User: Which surface does this minibinder cover on its target, a DNA-binding helix-turn-helix protein from Leptospira?

Target: MSDLIRIFWSNKESPETYTVLPGEECVIGVQTKGRIFLHSGKQSKNLSKAGITGILRGPRTFFSEKNTKSLLVYISPLLLSRMITVPMDQISDSSLSLEDLFPKEVIFRLMADCEEADYKGLDVSRTLEKFRHLLPVKEEKEKFIREAVLRIKSSLGEIGIKGLAEDLGISQSSLERGFRSRVGLSPKEYTGLIRFRNIFKFYNSSSSLTELALEAGYYDQAHFIREFKKKTGFSPKQWFRRNANSGLDLSF

Starting binder, 63 residues: MIRRATKRERKFLKDDLGIDAPEDAIVVPLDDDDDDGLILIVFKNPKGENEIWVIPGRLLRNR

The two are predicted to dock like this:
């Protein structure tokens, strides 16, 4: 019955193009210095200075200018769904301005406090302490979705959606609707996301692709390769060769 | 009120919720007037990131 928020400063002294992989959390970003751009094909869009990216189904590529500083807030979709009025599937695969989801006055105050904290070098958790009374958290709706998320995670993505609905005493359509509203993905898509994330828990440089696929809960190697390409843009072999010496959390 | 998490609370967080809160973790109520409201458990994790857990306050009152 808990939700995690992670908050930290990201400081990009040099210009950088980087790819964010699908993860279990939404990301709020407040840029106190510099700009970040979203790359989409040949086009490049300036991100809002105070924005949010919903849960991604595929990789997303960004570019940060020299000397870009951002406060990053990783927040569970279940908690975020209690803070906004729109269903979570309306922000999936999207990068929006926070002003589209929250009152402008709240966002202006957030931005001002982030800028003050940056200027003074203040601990970000003290900034949140000042705002705890401004965080509107609604009564949790469709509480069975929280249980469903917990069961999918504890099964490492190997639970069947029909059986999950039966175990929860609800229709499959209610499970589907609740997942779109509270998580922003279908239950099947979310299960696949958990399975994908498990690849990095089980990866060993000596593992065969077949072993890795089975340990992560994929049907077979072909299924694993296909899904891995959808989530990363690369085959597993290509990905792990490119990232052999880097942390697996760099893109999340 | 804002305060340090007690040793007993940190044990409950670890054992029951899997939250490994350090000795300097703090408890921040979201609503001082609602004993059943949400609270924040705030600390810096080993990666140096601020980690904030949102839990129902009632989970700590009987511990």
């Amino acid at each position: 019955m808990s939700d995690l928020i992670r908050i930290f400063w990201s400081n990009k002294e040099s210009p950088e193009t980087y790819t964010v992989l699908p993860g279990e959390e939404c990301v709020i970003g407040v840029q106190t210095k510099g700009r970040i751009f979203l790359h989409s094909g040949k086009q490049s869009k300036n991100l809002s200075k105070a924005g949010i990216t919903g849960i991604l189904r595929g990789p997303r590529t960004f570019f940060s200018e020299k000397n870009t500083k951002s406060l990053l807030v990783y927040i569970s979709p279940l908690l975020l769904s209690r803070m906004i009025t729109v269903p979570m599937d309306q922000i999936s695969d999207s990068s929006l301005s926070l002003e589209d989801l929250f009152p402008k006055e709240v966002i202006f105050r957030l931005m001002a406090d982030c800028e003050e904290a940056d200027y003074k070098g203040l601990d970000v958790s003290r900034t949140l302490e000042k705002f705890r009374h401004l965080l509107p958290v609604k009564e949790e709706k469709e509480k069975f979705i929280r249980e469903a998320v917990l069961r999918i995670k504890s099964s490492l993505g190997e639970i069947g959606i029909k059986g999950l609905a039966e175990d929860l005493g609800i229709s499959q359509s209610s499970l589907e609707r609740g997942f779109r509203s509270r998580v922003g993905l279908s239950p099947k898509e979310y299960t696949g996301l958990i399975r994908f994330r498990n690849i990095f828990k089980f990866y060993n440089s000596s593992s065969s692709l077949t072993e890795l696929a089975l340990e992560a809960g994929y049907y077979d190697q072909a299924h694993f390769i296909r899904e891995f390409k959808k989530k990363t843009g690369f085959s597993p072999k290509q990905w792990f060769r490119r990232n052999a010496n880097s942390g697996l959390d760099l893109s999340f | 009120m804002i305060r340090r998490a007690t040793k007993r609370e940190r044990k409950f967080l670890k054992d029951d919720l899997g939250i490994d809160a350090p000795e300097d973790a703090i408890v921040v109520p979201l609503d001082d007037d609602d004993d059943d409201g949400l609270i924040l458990i705030v600390f810096k994790n080993p990666k140096g990131e601020n980690e904030i857990w949102v839990i129902p306050g009632r989970l700590l009152r009987n511990r």

Expert: It covers a strand near the target's N terminus and a neighbouring patch of helices and loop. The binder's third strand pairs with that strand, with backbone hydrogen bonds from N50, I52 and V54 to target I7, I5 and D3. Nearby, binder L30 and L38 rest against target L135 and V137. All structures and outcomes here are computed predictions, with nothing measured experimentally.

User: What do E49R and R58E do to the starting binder?

Expert: Predicted affinity decreases sharply. Binder E49, in the third strand, forms a salt bridge with target R6 and lies against F8, while loop residue R58 has no stable contact. The mutant cannot be placed reliably. Repulsion between the new arginine and target R6 is a plausible cause, though R58E may contribute.

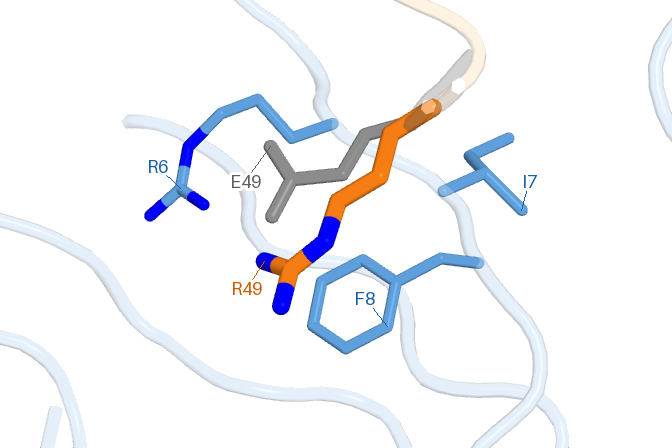
E49R is overlaid on the earlier pose near target R6, I7 and F8, with the old side chain gray, the new one orange and target residues blue. The close-ups each come from a single predicted structure, whose polar contacts are dashed; a bond that most other predictions lack is treated as absent in the text.

User: How about E49V with I52R?

Expert: This pair brings a large decrease in predicted affinity, with no dependable binding geometry. Valine cannot keep the salt bridge to target R6, and arginine puts a charge where binder I52 meets the hydrophobic target residues I5 and I7. Either could account for the loss.

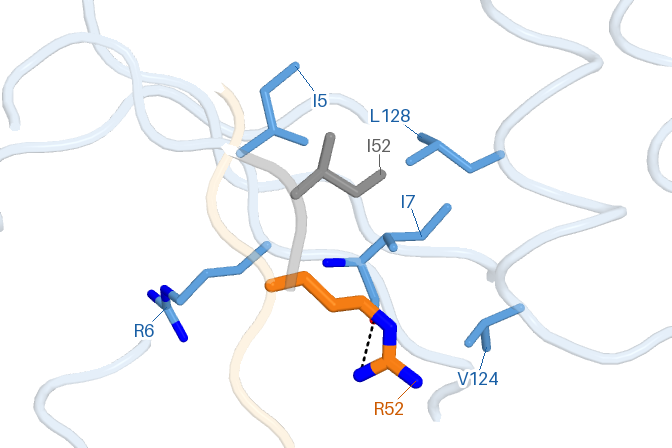
I52R is shown with target I5, I7, V124 and L128.

User: And V28I with L30F?

Expert: Predicted affinity decreases. Binder V28, in the first strand, only grazes target R132, while L30, in a loop, sits against target L135. Both mutations add bulk that may not fit, but the mutant's placement is too uncertain to show a clash.

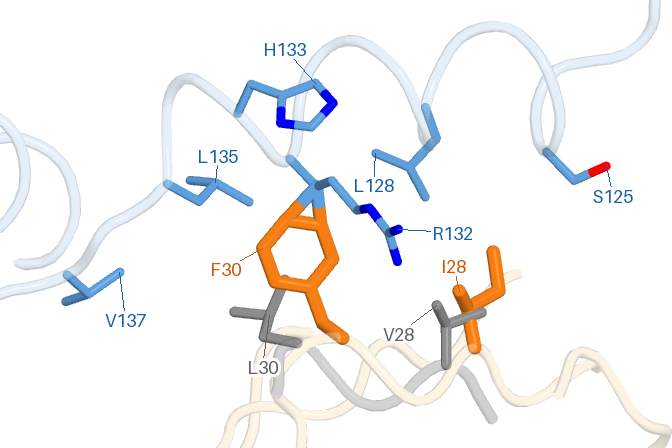
V28I and L30F appear near target R132, L135 and V137.

User: What happens with L38W and E51P?

Expert: The mutant's predicted affinity decreases, and its position on the target is unresolved. Binder L38, in the second strand, contacts target V137, and binder E51, in the third, contacts target L4. Tryptophan may be too large, and proline tends to disrupt strands, but their effects cannot be separated.

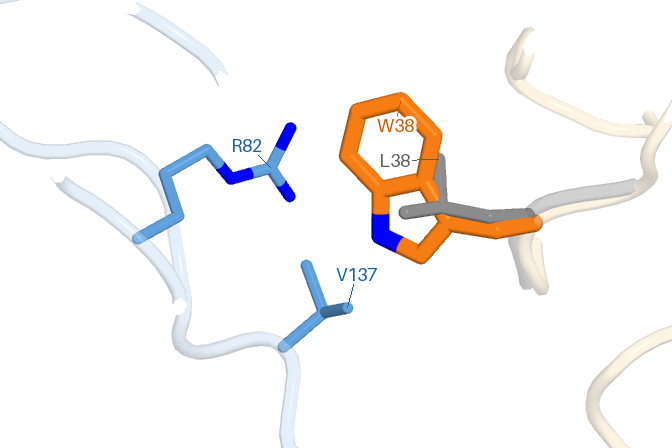
L38W is superimposed on the earlier pose beside target R82 and V137.

User: What about I52L with V54I?

Expert: Predicted affinity decreases steeply. Both binder residues pair with the target strand and touch its I5, with I52 also reaching target I7 and V54 reaching target L79. No reliable complex emerges even though both stay hydrophobic, which suggests that side-chain shape matters at one or both positions.

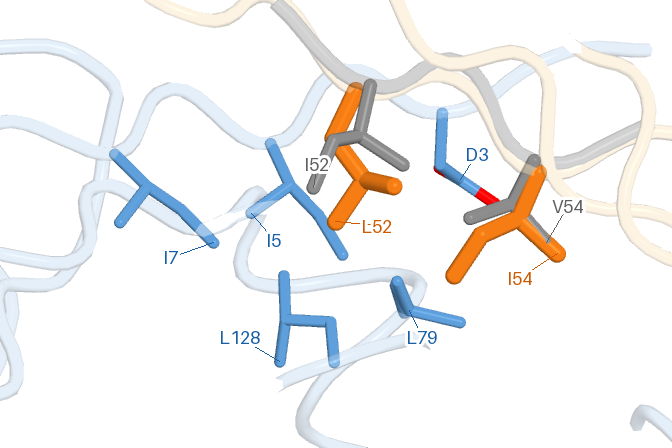
I52L and V54I are laid onto the earlier pose near target I5, I7 and L79.

User: How do E51I and I52Y fare?

Expert: They greatly decrease predicted affinity, leaving the binding mode unclear. Isoleucine replaces the glutamate beside target L4, and tyrosine brings a large ring with a hydroxyl toward target I5 and I7. A need for isoleucine's shape at binder position 52 would fit every mutation there so far, although none comes alone.

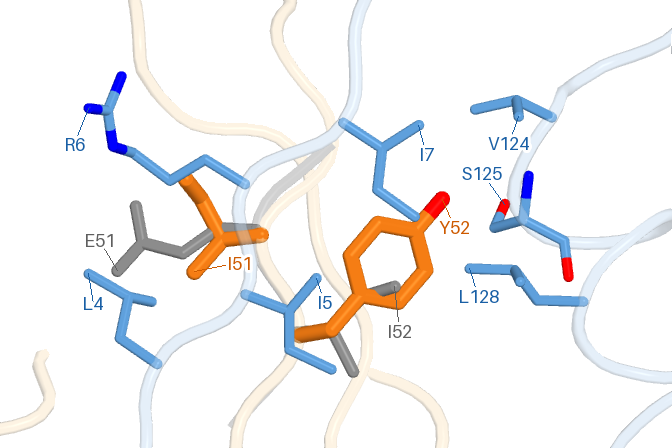
E51I and I52Y are overlaid on the earlier pose with target L4, I5, R6 and I7.

User: What does W53R do by itself?

Expert: It causes a large decrease in predicted affinity. Binder W53, in the third strand, spreads across target S2, D3 and L4, and the mutant finds no convincing fit. The broad ring probably supplies packing that a flexible, charged arginine cannot.

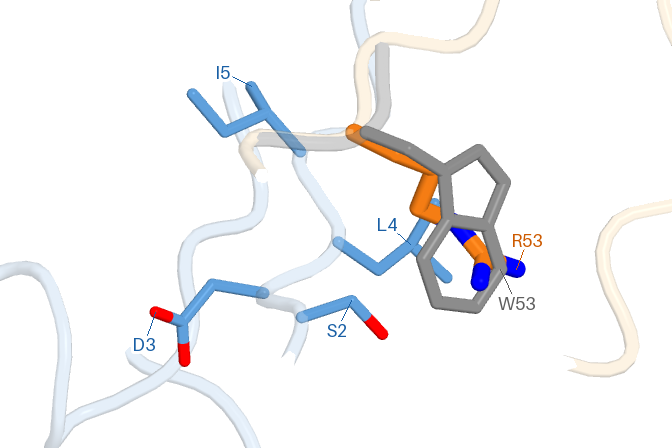
W53R is set on the earlier pose beside target S2, D3, L4 and I5.

User: And D16E with E51M?

Expert: Predicted affinity increases, and this mutant replaces the starting binder as the running best. Binder M51 keeps the contact with target L4 and adds one with R6, although binder P56 leaves target M1. Methionine plausibly suits the leucine and the nonpolar stem of the arginine. Position 16, in the binder's helix, has no stable contact before or after, but a contribution from it cannot be excluded.

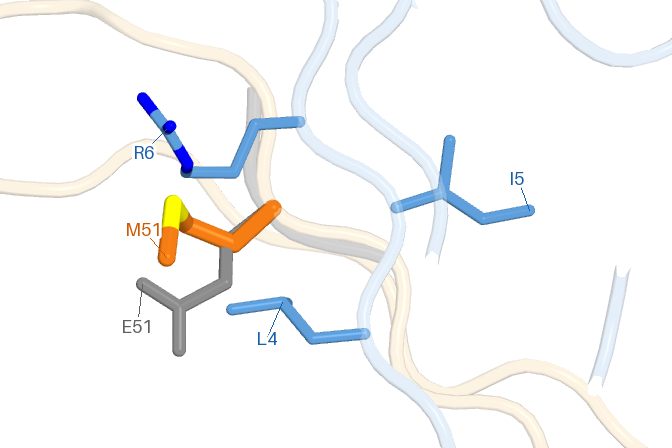
E51M is shown with target L4, I5 and R6.

User: On that background, what do L38Q and I52Q do?

Expert: Predicted affinity decreases heavily. In the running best, binder L38 touches target P136, and binder I52 touches target I7 and L128. The mutant has no trustworthy placement, perhaps because polar amides are poor partners for these nonpolar patches.

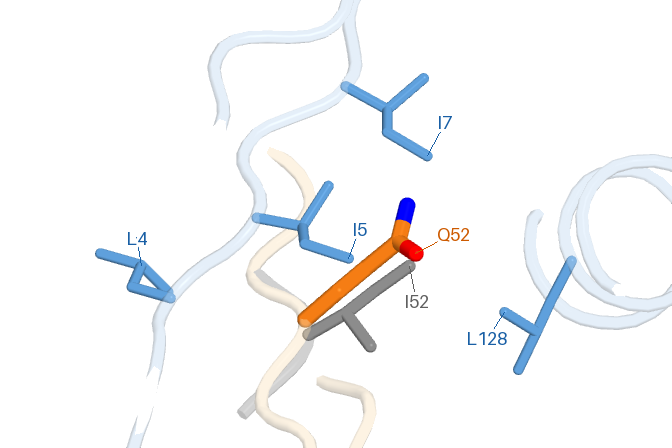
I52Q is superimposed on the earlier pose near target I5, I7 and L128.

User: What about D34E?

Expert: Predicted affinity increases greatly, so D34E joins the running best. Binder D34, in an acidic loop, only brushes target K138, whereas glutamate, one carbon longer, forms a salt bridge with it. Binder D31 and D36 also gain salt bridges to that lysine, and binder L38 gains a backbone hydrogen bond with target V137. The extra reach seems to help the whole loop settle.

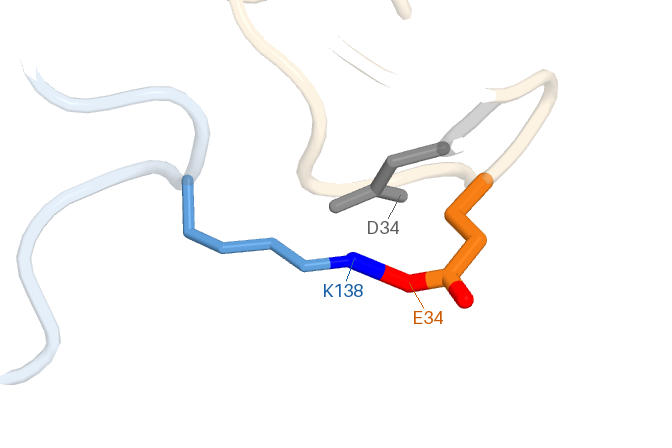
D34E appears beside target K138, with the old binder laid onto the new pose.

User: What does P46A change?

Expert: It decreases predicted affinity sharply. Neither residue at this binder loop position contacts the target steadily. Elsewhere, binder V54 gains contact with target I5, but target V137 loses its packing with L30 and its hydrogen bond with L38, and binder D36 loses its bridge to target K138. Proline's rigidity may support the binder's shape, though no local contact explains the result.

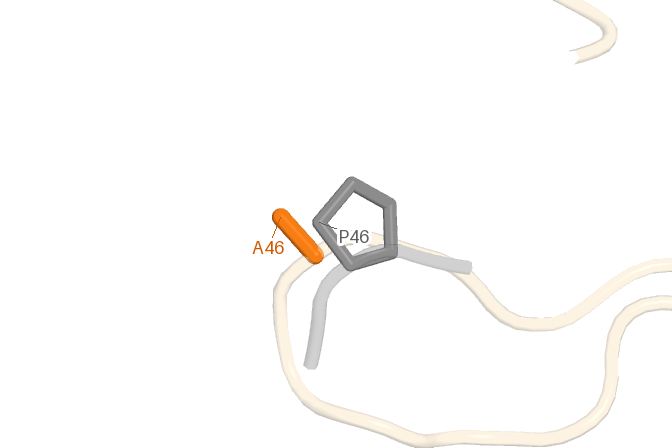
P46A is shown with no target residue close enough to draw.

User: How does I55V fare?

Expert: A large decrease in predicted affinity follows. Binder I55, in the third strand, rests on target S2, which the shorter valine scarcely reaches. Binder L30 also loses target V137, and binder D31 and D36 lose their bridges to target K138, so the trimming may shift how the binder sits.

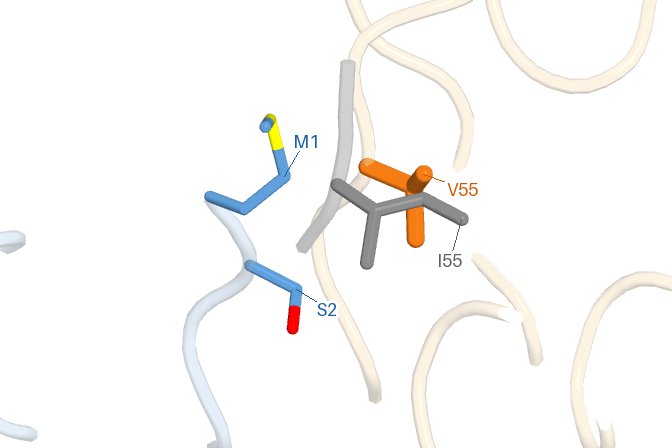
I55V is shown next to target M1 and S2.

User: And L38R?

Expert: Predicted affinity decreases by a wide margin. Binder L38 now nestles along target P136 through E139. Arginine instead forms a hydrogen bond to the backbone of target L135 and brings its charge close to target R82. Binder E34 gains a salt bridge to R82, but L30 loses target L135 and V137, and D31 loses its bridge to target K138. Lost packing and repulsion probably outweigh the gains.

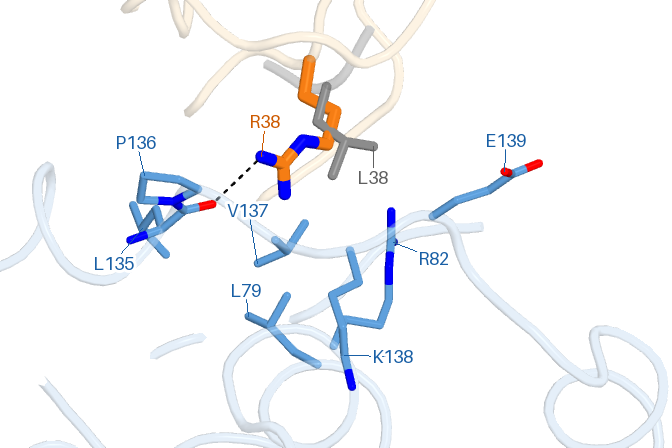
L38R appears among target R82, L135, P136, V137, K138 and E139.

User: What happens with D15E and D36K?

Expert: Predicted affinity increases, and both mutations enter the running best. Binder D36 has a salt bridge with target K138 and a backbone hydrogen bond with target E139, whereas K36 only skims K138. Position 15, in the binder's helix, has no stable contact either way. The contacts do not explain the gain, and neither mutation can be credited alone.

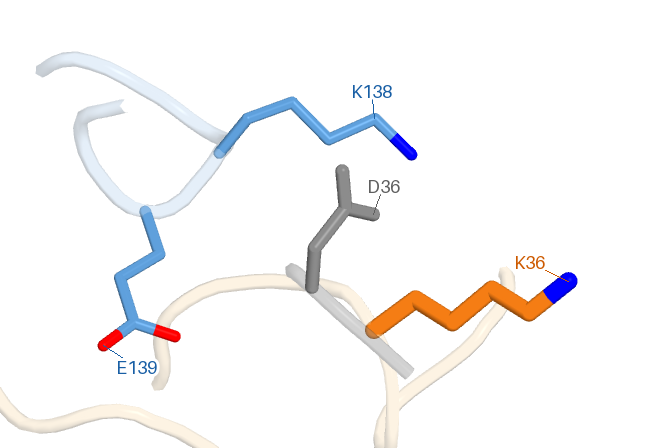
D36K is shown beside target K138 and E139.

User: What does I55Q do?

Expert: Predicted affinity decreases steeply, and the running best stands. Binder I55 lies against target S2, while the glutamine mutant cannot be positioned with confidence. Together with I55V, this suggests that both size and nonpolar character matter here.

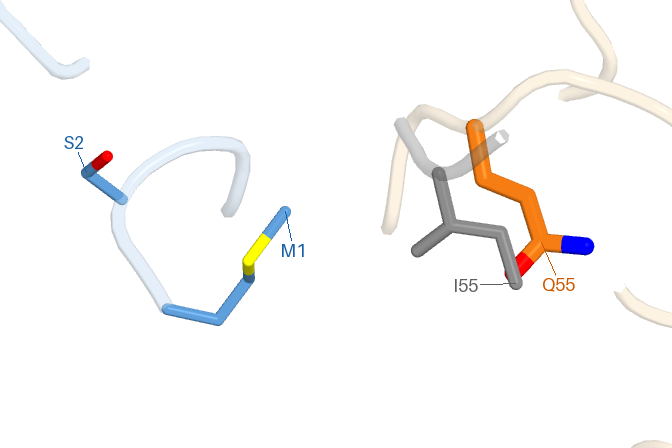
I55Q is shown near target M1 and S2.

User: Which design is best overall?

Expert: The one carrying D15E, D16E, D34E, D36K and E51M, which has a confidently modelled interface and far higher predicted affinity than the start.

Its sequence: MIRRATKRERKFLKEELGIDAPEDAIVVPLDDDEDKGLILIVFKNPKGENMIWVIPGRLLRNR

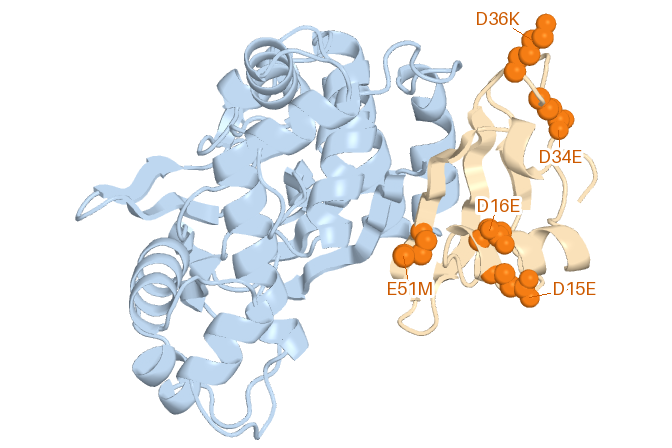
The whole final complex shows the target in pale blue and the binder in pale orange, with side chains that differ from the start as orange spheres.

User: What does this target want from a binder?

Expert: The predictions favor a binder strand paired with target D3 to I7, carrying a broad aromatic at position 53 and isoleucine at 55. They also favor an acid at 49 facing target R6, methionine at 51, isoleucine at 52 and valine at 54, though that evidence comes from paired mutations.

At the second patch, they favor leucines at binder positions 30 and 38 against target L135 to V137, and acidic loop residues within reach of target K138, notably D31 and glutamate at 34. The E34 salt bridge is not among the final design's contacts, so its benefit may be partly indirect, and an acid at 36 appears dispensable. Binder P46 is worth keeping despite lying off the interface.

The predictions disfavor arginine at binder positions 38 and 53, and a shorter or polar residue at 55. Less certainly, they also count against removing the acid at 49, putting proline in the pairing strand, or replacing I52.